User: The target is a DddA-like double-stranded DNA deaminase toxin from Amycolatopsis.

Target sequence: MEQARQRVGRATAAGSEARGEWVRSDGWSVRVTSGLGDEHHDAVVRFARSSRLPPAVTRLARHVEVKVAVAMREQGLRDETVVIDRQICGTRPFDQAQPFTCDKYLARFLPPGARLRVVQADGTVATYTGQDEGSE

Starting antibody Fv, each chain numbered sequentially: VH: QVQLQESGPGLVAPSQSLSITCTVSGFSLTLYPVNWVRQPPGKGLEWLGMITVTGDTAYNSALKSRLSISKDNSKSQVFLKMNSLHTDDTARYYCARNLLGDFDYWGQGTTVTVSS VL: DIVLTQSPASLSASVGETVTITCRASGNIDYYLAWYQQKQGKSPQLLVYYASDLEDGVPSRFSGSGSGTQYSLKINSLQPDDFGSYYCQHSYDLPLTFGGGTKLEIK

Computed backbone of the complex, before any changes:
């Protein structure tokens, strides 16, 4: 974990788009890019649209933690860790009034009951659990 | 379609109060904060304040004593009031939708001239 | 209050050139920085948010970068439509503030 944090920090300092590292439960580490134009981004957009989430939520498809959450759905994974180069979107003290944040929507992207640990830039860990999709 | 439209008085005398209404459509004021920004002729953008989805407000530090922002969710309207006008308050006034601190949709603005 | 200082205040460039505009914050803003373009007589338009993420419909020749107190907007291969004013804005804490602007003119 600490080596992954150091790698992510060095990549960000160098201006790299590889702004995250997925430390997978299967033993592999995978670099994850922030931004547009990759299959993870496209998968998040498809999921958000098919789930009828507010259109603004597709904006979150750029974020590493959201990309990993949707990839967990696609791969049937239930317990994963991702390291990111910044704090999770929506975690500032005054963000309580901001509706469409990663912090508020990660549980909606994750498979029900699945767990994602997000290691933030300051070394703190936030754990998200996928919420139930309802009875419909 | 997301739209914001400002409606204001045009010309106002010094020492009077300014009231501008922002009417929004295509989104709910219960989901997005709205901000007010002004731009004096030939000058840059100045943030005036915001109203959050829950109705909390924050203001530009230099103008705080003269500003008041409120809204009516059911009418899709946000209101800006500024007291004790000076000629320096002459500007184009914008309302803008806030998403995570970023202003992703803006009204076209309304010009307010403060002159005797 | 966090003060944003843009440089340069004005810039002349030719079509096809690459330009960089900078925004320095008086304190850490932790990537909570947006860039706006304003063409004369028009409302501002969001280009970049969260320091480096492009708003939908913005051409990829625009890019944002930076961290901490120093941020940049880079425009590769300038087009005629890119001339106008550019503003940075932070949302790290309240109050929100804008930079003083950069006017980009055709040489």
């Amino acid at each position: 974990m600490e080596q992954a944090r150091q790698r992510v920090g060095r990549a960000t300092a160098a201006g790299s788009e590889a702004r995250g590292e997925w430390v997978r439960s299967d033993g592999w580490s995978v670099r994850v890019t922030s931004g547009l134009g990759d299959e993870h981004h496209d998968a998040v957009v498809r999921f958000a649209r098919s789930s009828r989430l507010p259109p603004a939520v597709t904006r979150l498809a750029r974020h590493v933690e959201v990309k990993v959450a949707v990839a967990m759905r696609e791969q049937g994974l239930r317990d994963e860790t991702v390291v990111i180069d910044r704090q999770i979107c929506g975690t500032r003290p005054f963000d309580q009034a901001q509706p469409f944040t990663c912090d508020k929507y990660l549980a909606r992207f994750l498979p029900p009951g699945a767990r994602l640990r997000v290691v933030q830039a300051d070394g703190t860990v936030a754990t998200y659990t996928g919420q139930d999709e309802g009875s419909e | 379609q997301v739209q914001l439209q400002e409606s204001g008085p045009g010309l106002v005398a010094p020492s009077q109060s300014l009231s501008i209404t922002c009417t929004v459509s295509g989104f709910s004021l219960t989901l997005y904060p709205v901000n007010w920004v002004r731009q004096p002729p030939g000058k840059g953008l100045e943030w005036l304040g915001m109203i959050t989805v829950t109705g909390d407000t924050a203001y530009n530090s230099a103008l705080k004593s003269r500003l008041s922002i409120s809204k009516d969710n059911s009418k899709s309207q946000v209101f800006l009031k500024m007291n004790s006008l000076h000629t320096d308050d002459t500007a184009r006034y914008y309302c803008a939708r806030n998403l995570l601190g970023d202003f992703d949709y803006w009204g076209q603005g309304t010009t307010v001239t403060v002159s005797s | 209050d966090i003060v944003l200082t843009q440089s340069p205040a004005s810039l002349s460039a030719s079509v096809g050139e690459t330009v960089t505009i900078t925004c320095r914050a008086s304190g850490n803003i932790d990537y909570y920085l947006a860039w706006y373009q304003q063409k004369q007589g028009k409302s501002p338009q969001l280009l970049v948010y969260y320091a480096s993420d492009l708003e939908d419909g913005v051409p990829s020749r625009f890019s944002g970068s930076g961290s901490g107190t120093q941020y940049s907007l880079k425009i590769n291969s300038l087009q005629p439509d890119d001339f106008g004013s550019y503003y940075c804005q932070h949302s790290y804490d309240l109050p929100l503030t804008f930079g003083g602007g950069t006017k980009l003119e055709i040489k």

Reply: All structures and binding effects discussed here are predictions, not measurements.

User: Take L:Y50H with L:L54F. L:Y50 contacts target H63, R86 and Q87, and the L:L54 backbone hydrogen-bonds to target R62. What happens?

Reply: Predicted affinity is lower, so the starting design stays. The histidine only grazes target H63, and the phenylalanine makes no lasting contact. The lost hydrogen bonds may explain it.

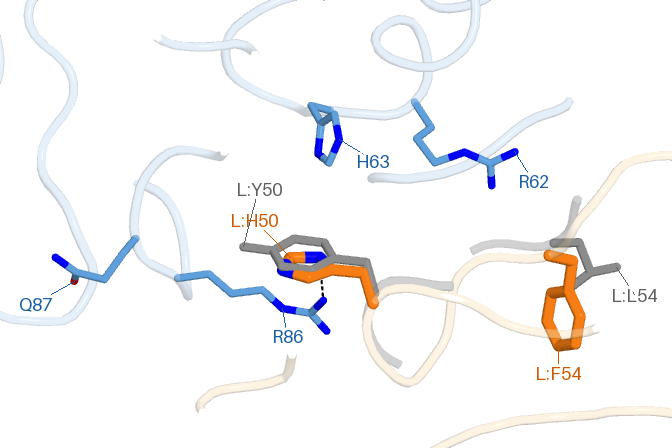
L:Y50H and L:L54F near target R62, H63, R86 and Q87, with old side chains gray, new ones orange and target residues blue. Throughout, dashed lines are the polar contacts of just the one model drawn; a bond that most other predictions lack is treated as absent in the text.

User: What about L:Y32R and L:L94G? The tyrosine lies against target R92, and the leucine brushes F94.

Reply: The calculation favors the pair, making this the best design so far. L:R32 forms a salt bridge with target D95, which may offset the like charge of nearby R92. The glycine's contact remains marginal.

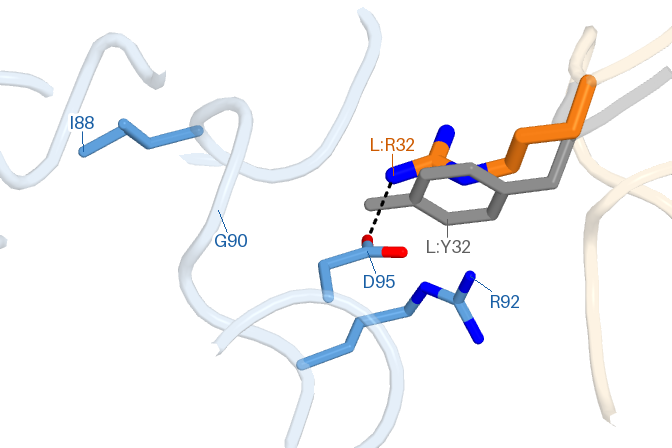
L:Y32R with target R92 and D95.

User: Building on that, H:Y32F, H:P33Y and L:Y50D? The old residues touch target A56 and F100, P99, and R62, respectively.

Reply: Predicted affinity is higher, and all three carry forward. H:F32 keeps the same partners, while L:D50 only skims the target. H:Y33 lies against target A97 and Q98 and hydrogen-bonds to the Q98 backbone. Its reach into this loop plausibly helps, though the substitutions are not separated.

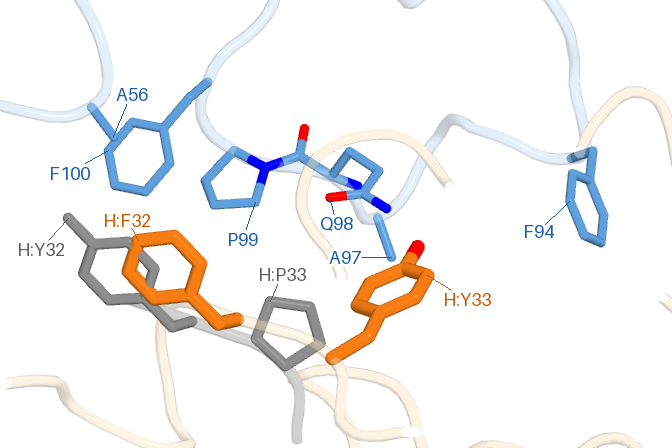
H:P33Y and H:Y32F with target A56, A97, Q98 and F100.

User: Next, L:Y49D and L:D53I. Both old residues contact target R62, and the tyrosine also meets R59.

Reply: Predicted affinity is about the same, so neither is kept. L:D49 forms salt bridges with both arginines, and L:I53 rests against target G35 and R62. Charge pairing may merely replace what the ring supplied.

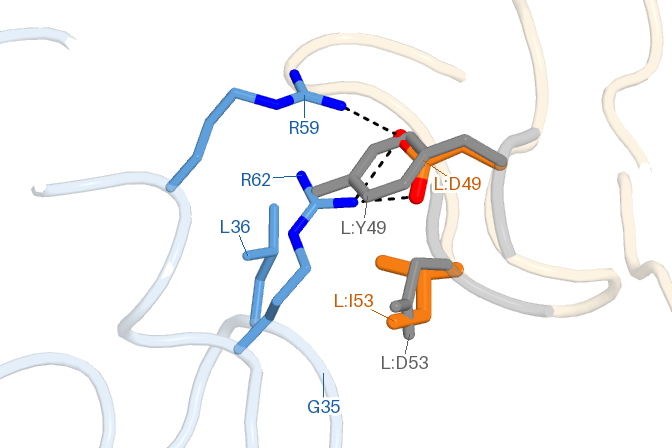
L:D53I and L:Y49D with target G35, R59 and R62.

User: And L:D53I with H:A58G, L:Y92W and L:D93N? L:D53 touches target R62, H:A58 has no steady partner, L:Y92 contacts R92, and L:D93 brushes R92 and F94.

Reply: This design is favored by the calculation and becomes the best so far. L:I53 reaches target L36 as well as R62, offering a nonpolar partner to the leucine. L:W92 keeps the backbone hydrogen bond and sets a larger ring against R92. Either could help; the glycine and asparagine make little or no contact.

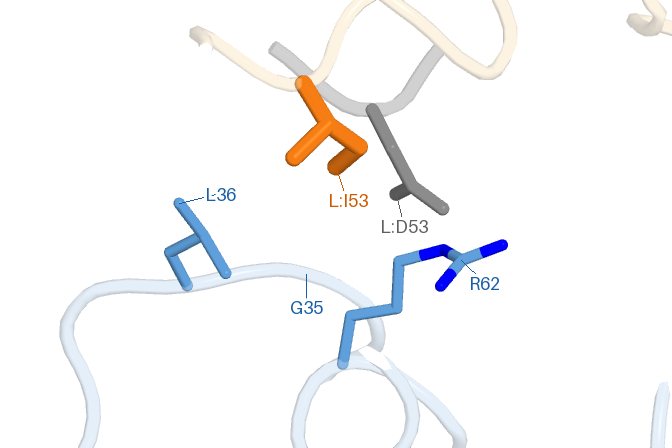
L:D53I with target G35, L36 and R62.

User: Now H:F32Y, H:N98Y, L:Y31G and L:D50Y. H:F32 touches target A56 and F100, H:N98 hydrogen-bonds to Q98, L:Y31 meets R86, and L:D50 now pairs with R62.

Reply: Predicted affinity is far lower. Both new light-chain residues lack steady contacts, H:Y98 touches target Q98 without the hydrogen bond, and H:Y32 loses A56. The losses probably add up.

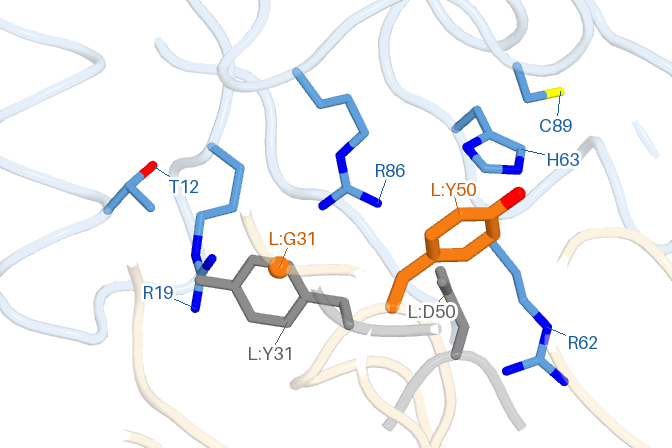
L:D50Y and L:Y31G with target R62, H63 and R86.

User: What about L:D50Y with L:I53P? The aspartate forms a salt bridge with target R62, and the isoleucine contacts L36 and R62.

Reply: The calculation disfavors it. L:Y50 touches target R62, H63 and R86, hydrogen-bonding to the last, and the proline keeps both partners. However, the R62 salt bridge goes, as does that between L:R32 and D95. The added contacts apparently do not compensate.

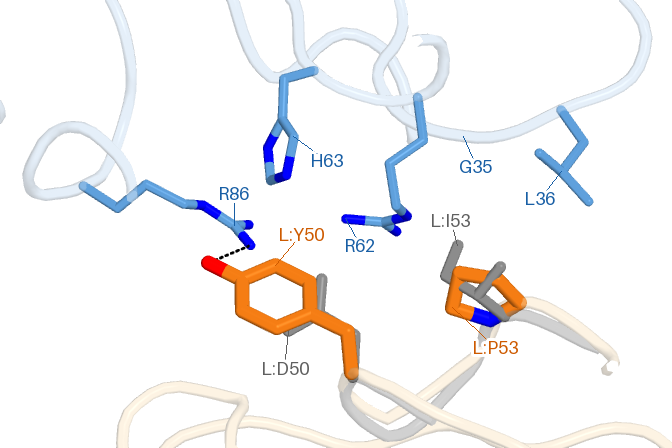
L:D50Y and L:I53P with target L36, R62, H63 and R86.

User: Consider H:L100R, H:G101A, L:I53L and L:L96M. H:L100 contacts target C89 and Q98, H:G101 brushes Q98, L:I53 meets L36 and R62, and L:L96 touches F94.

Reply: This is strongly disfavored by the calculation, and the complex cannot be placed reliably. A long, charged arginine might fit poorly in the leucine's place, but there are no dependable contacts to support that guess.

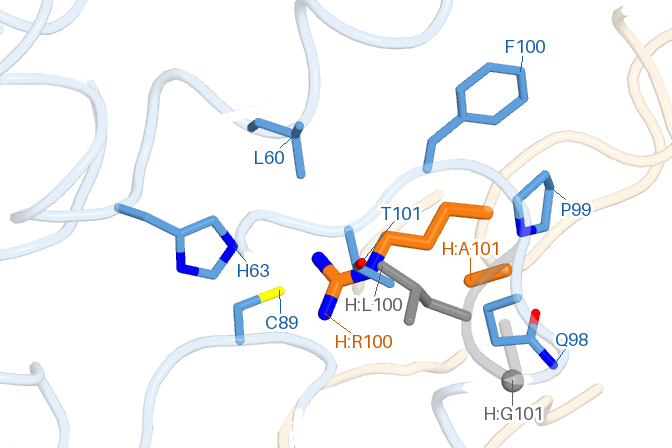
H:L100R and H:G101A near target C89, Q98 and T101.

User: How do H:Y33W, H:D104F and L:N93D fare? H:Y33 contacts target A97 and Q98, while the others graze R59 and F94, respectively.

Reply: Predicted affinity is much lower. The tryptophan keeps both partners but loses the hydrogen bond to the target Q98 backbone, and H:L100 loses its bond to Q98 too. H:F104 settles against R59, and L:D93 stays peripheral. A looser hold on Q98 may be responsible.

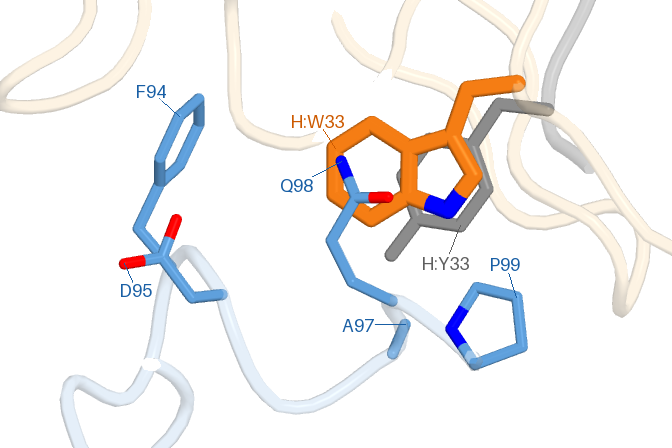
H:Y33W with target A97 and Q98.

User: And H:F32L with L:D50S? The phenylalanine touches target A56 and F100, and the aspartate pairs with R62.

Reply: The calculation strongly disfavors them. The leucine retains only target F100, and the serine offers R62 a hydrogen bond instead of a salt bridge. Reduced nonpolar coverage and lost charge pairing could both matter.

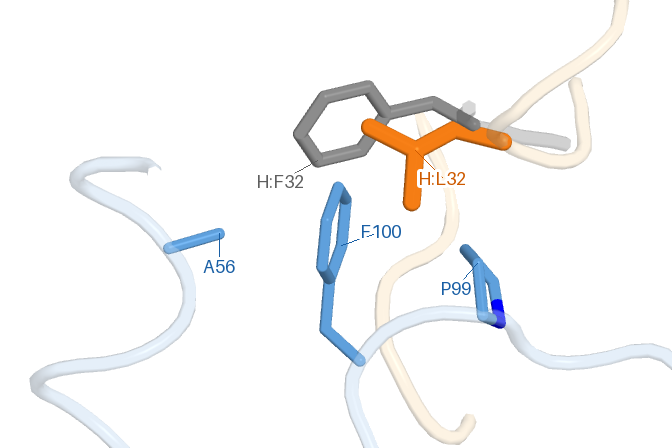
H:F32L with target A56 and F100.

User: Take H:D104Q, L:W92Q and L:N93M. The tryptophan lies against target R92, and the others skim R59 and F94, respectively.

Reply: Predicted affinity is again far lower. L:Q92 hydrogen-bonds to target R92 but has no ring to lay against it, and the other new residues make little or no contact. H:L100 also loses its bond to Q98, so the cost may extend beyond the substituted sites.

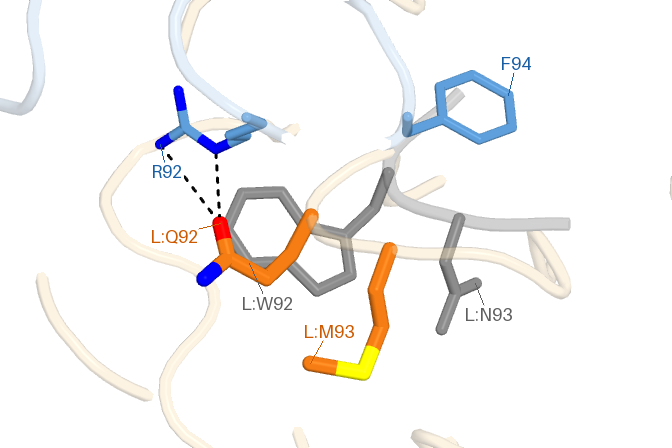
L:W92Q and L:N93M with target R92 and F94.

User: What about H:M50G, L:W92D and L:G94F? H:M50 contacts target F94, L:W92 contacts R92, and L:G94 brushes F94.

Reply: This design is heavily disfavored by the calculation. L:D92 forms a salt bridge with target R92 and L:F94 meets target F94, but the methionine contact and the H:N98 bond to Q98 disappear. Opposite charge may be a poor exchange for a broad ring here.

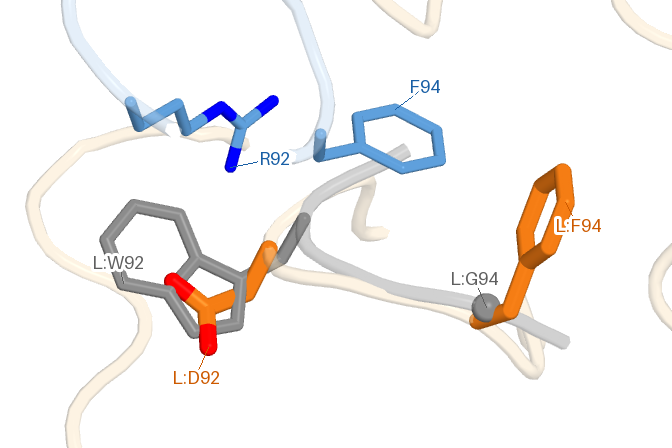
L:W92D and L:G94F with target R92 and F94.

User: Suppose H:Y33P and L:W92Y restore the starting residues. The tyrosine contacts target A97 and Q98, and the tryptophan R92.

Reply: Predicted affinity is much lower. L:Y92 makes the same kinds of contact as tryptophan, whereas the proline hardly reaches target Q98 and cannot donate a hydrogen bond. That points toward H:33 without isolating it.

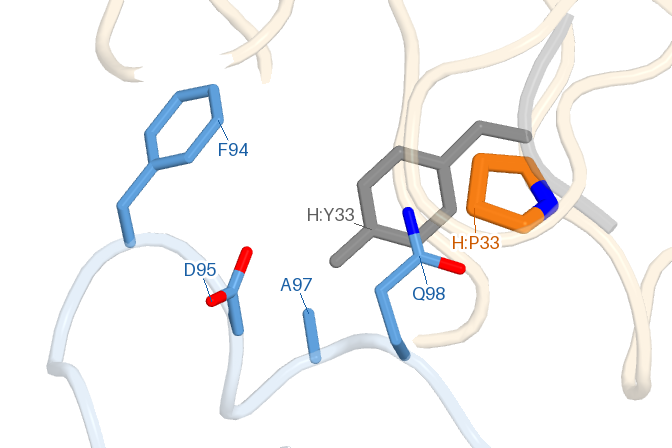
H:Y33P with target A97 and Q98.

User: And H:Y33I with L:W92Y, replacing those same residues?

Reply: The calculation strongly disfavors this too. Isoleucine reaches target A97 and Q98 but lacks the hydrogen bond, as proline and tryptophan do. This suggests that tyrosine's hydroxyl matters, although L:W92Y may share the cost.

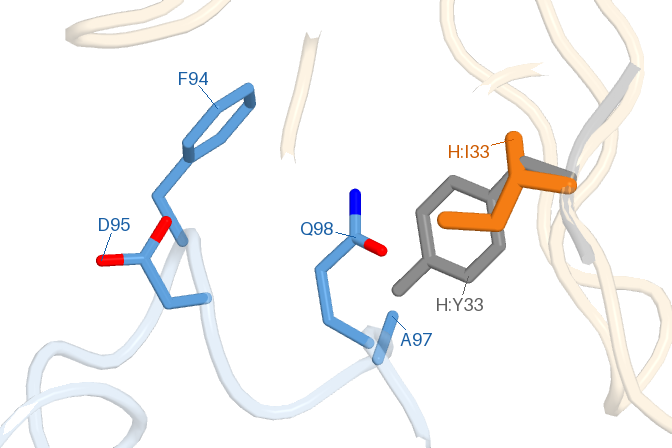
H:Y33I with target A97 and Q98.

User: Next, H:T52I, L:Y31R, L:R32K and L:Y49T. H:T52 grazes target A97, L:Y31 touches R86, L:R32 pairs with D95, and L:Y49 contacts R59 and R62.

Reply: Predicted affinity is essentially unchanged, and the best design so far stands. L:R31 gains a salt bridge with target D85 and a hydrogen bond to T12, though it sits near positive R86. L:T49 hydrogen-bonds to R62, L:K32 touches R92, and H:I52 stays marginal. The salt bridges to D95 and from L:D50 to R62 vanish, so gains and losses may cancel.

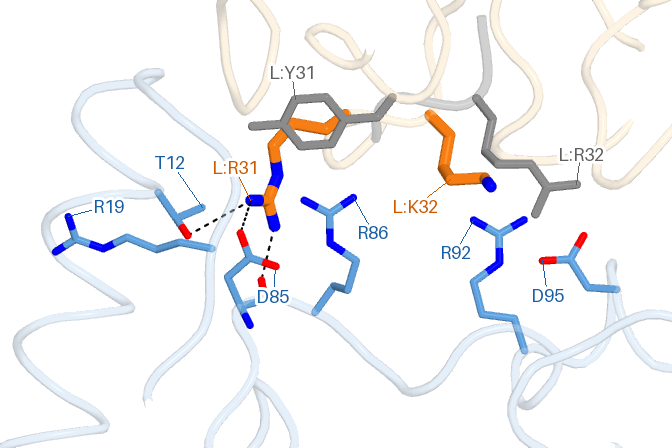
L:Y31R and L:R32K with target T12, D85, R86, R92 and D95.

User: What of H:Y33I, L:I53D, L:W92Y and L:G94P? The old residues contact target A97 and Q98, L36 and R62, R92, and, faintly, F94.

Reply: Predicted affinity is far lower. L:D53 trades its position's former contacts for a salt bridge with target R19, L:P94 meets F94, and L:Y92 keeps R92. H:I33 touches only Q98, without a hydrogen bond. The H:Y33I and L:W92Y pair is already strongly disfavored, so the effect of the other two is unclear.

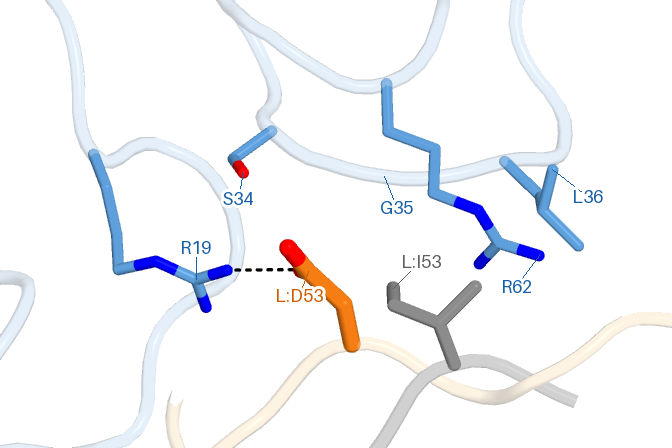
L:I53D with target R19, L36 and R62.

User: Which design is best overall, and what does this target want?

Reply: The best carries H:Y32F, H:P33Y, H:A58G, L:Y32R, L:Y50D, L:D53I, L:Y92W, L:D93N and L:L94G. Its predicted affinity is far higher than the start's, and its interface is modelled with confidence.

Final sequence: VH: QVQLQESGPGLVAPSQSLSITCTVSGFSLTLFYVNWVRQPPGKGLEWLGMITVTGDTGYNSALKSRLSISKDNSKSQVFLKMNSLHTDDTARYYCARNLLGDFDYWGQGTTVTVSS VL: DIVLTQSPASLSASVGETVTITCRASGNIDYRLAWYQQKQGKSPQLLVYDASILEDGVPSRFSGSGSGTQYSLKINSLQPDDFGSYYCQHSWNGPLTFGGGTKLEIK

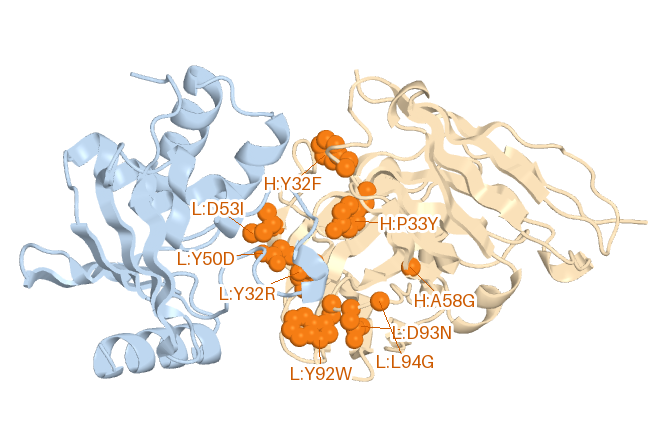
The whole final complex, with the target pale blue, the binder pale orange and side chains that differ from the start as orange spheres.

The predictions favor a close hold on the target loop from A97 to F100: tyrosine at H:33, asparagine at H:98 and leucine at H:100 around Q98, with phenylalanine at H:32 and leucine at H:99 against A56 and F100. Nonpolar H:M50 and L:L96 cover target F94.

Around the target's arginines, they favor a mix of acids and bulky side chains: L:D50 for R62, L:E55 and H:D102 for R59, isoleucine at L:53 between L36 and R62, and tryptophan at L:92 against R92. L:R32 supplies a positive partner for D95, while L:31, L:32 and L:49 appear to tolerate some change.

The predictions argue against giving up the hydrogen bonds to Q98, replacing H:F32 or L:D50, or putting a smaller polar residue at L:92, and a new salt bridge does not ensure a gain. Since every design combines substitutions, these preferences at individual positions remain inferences.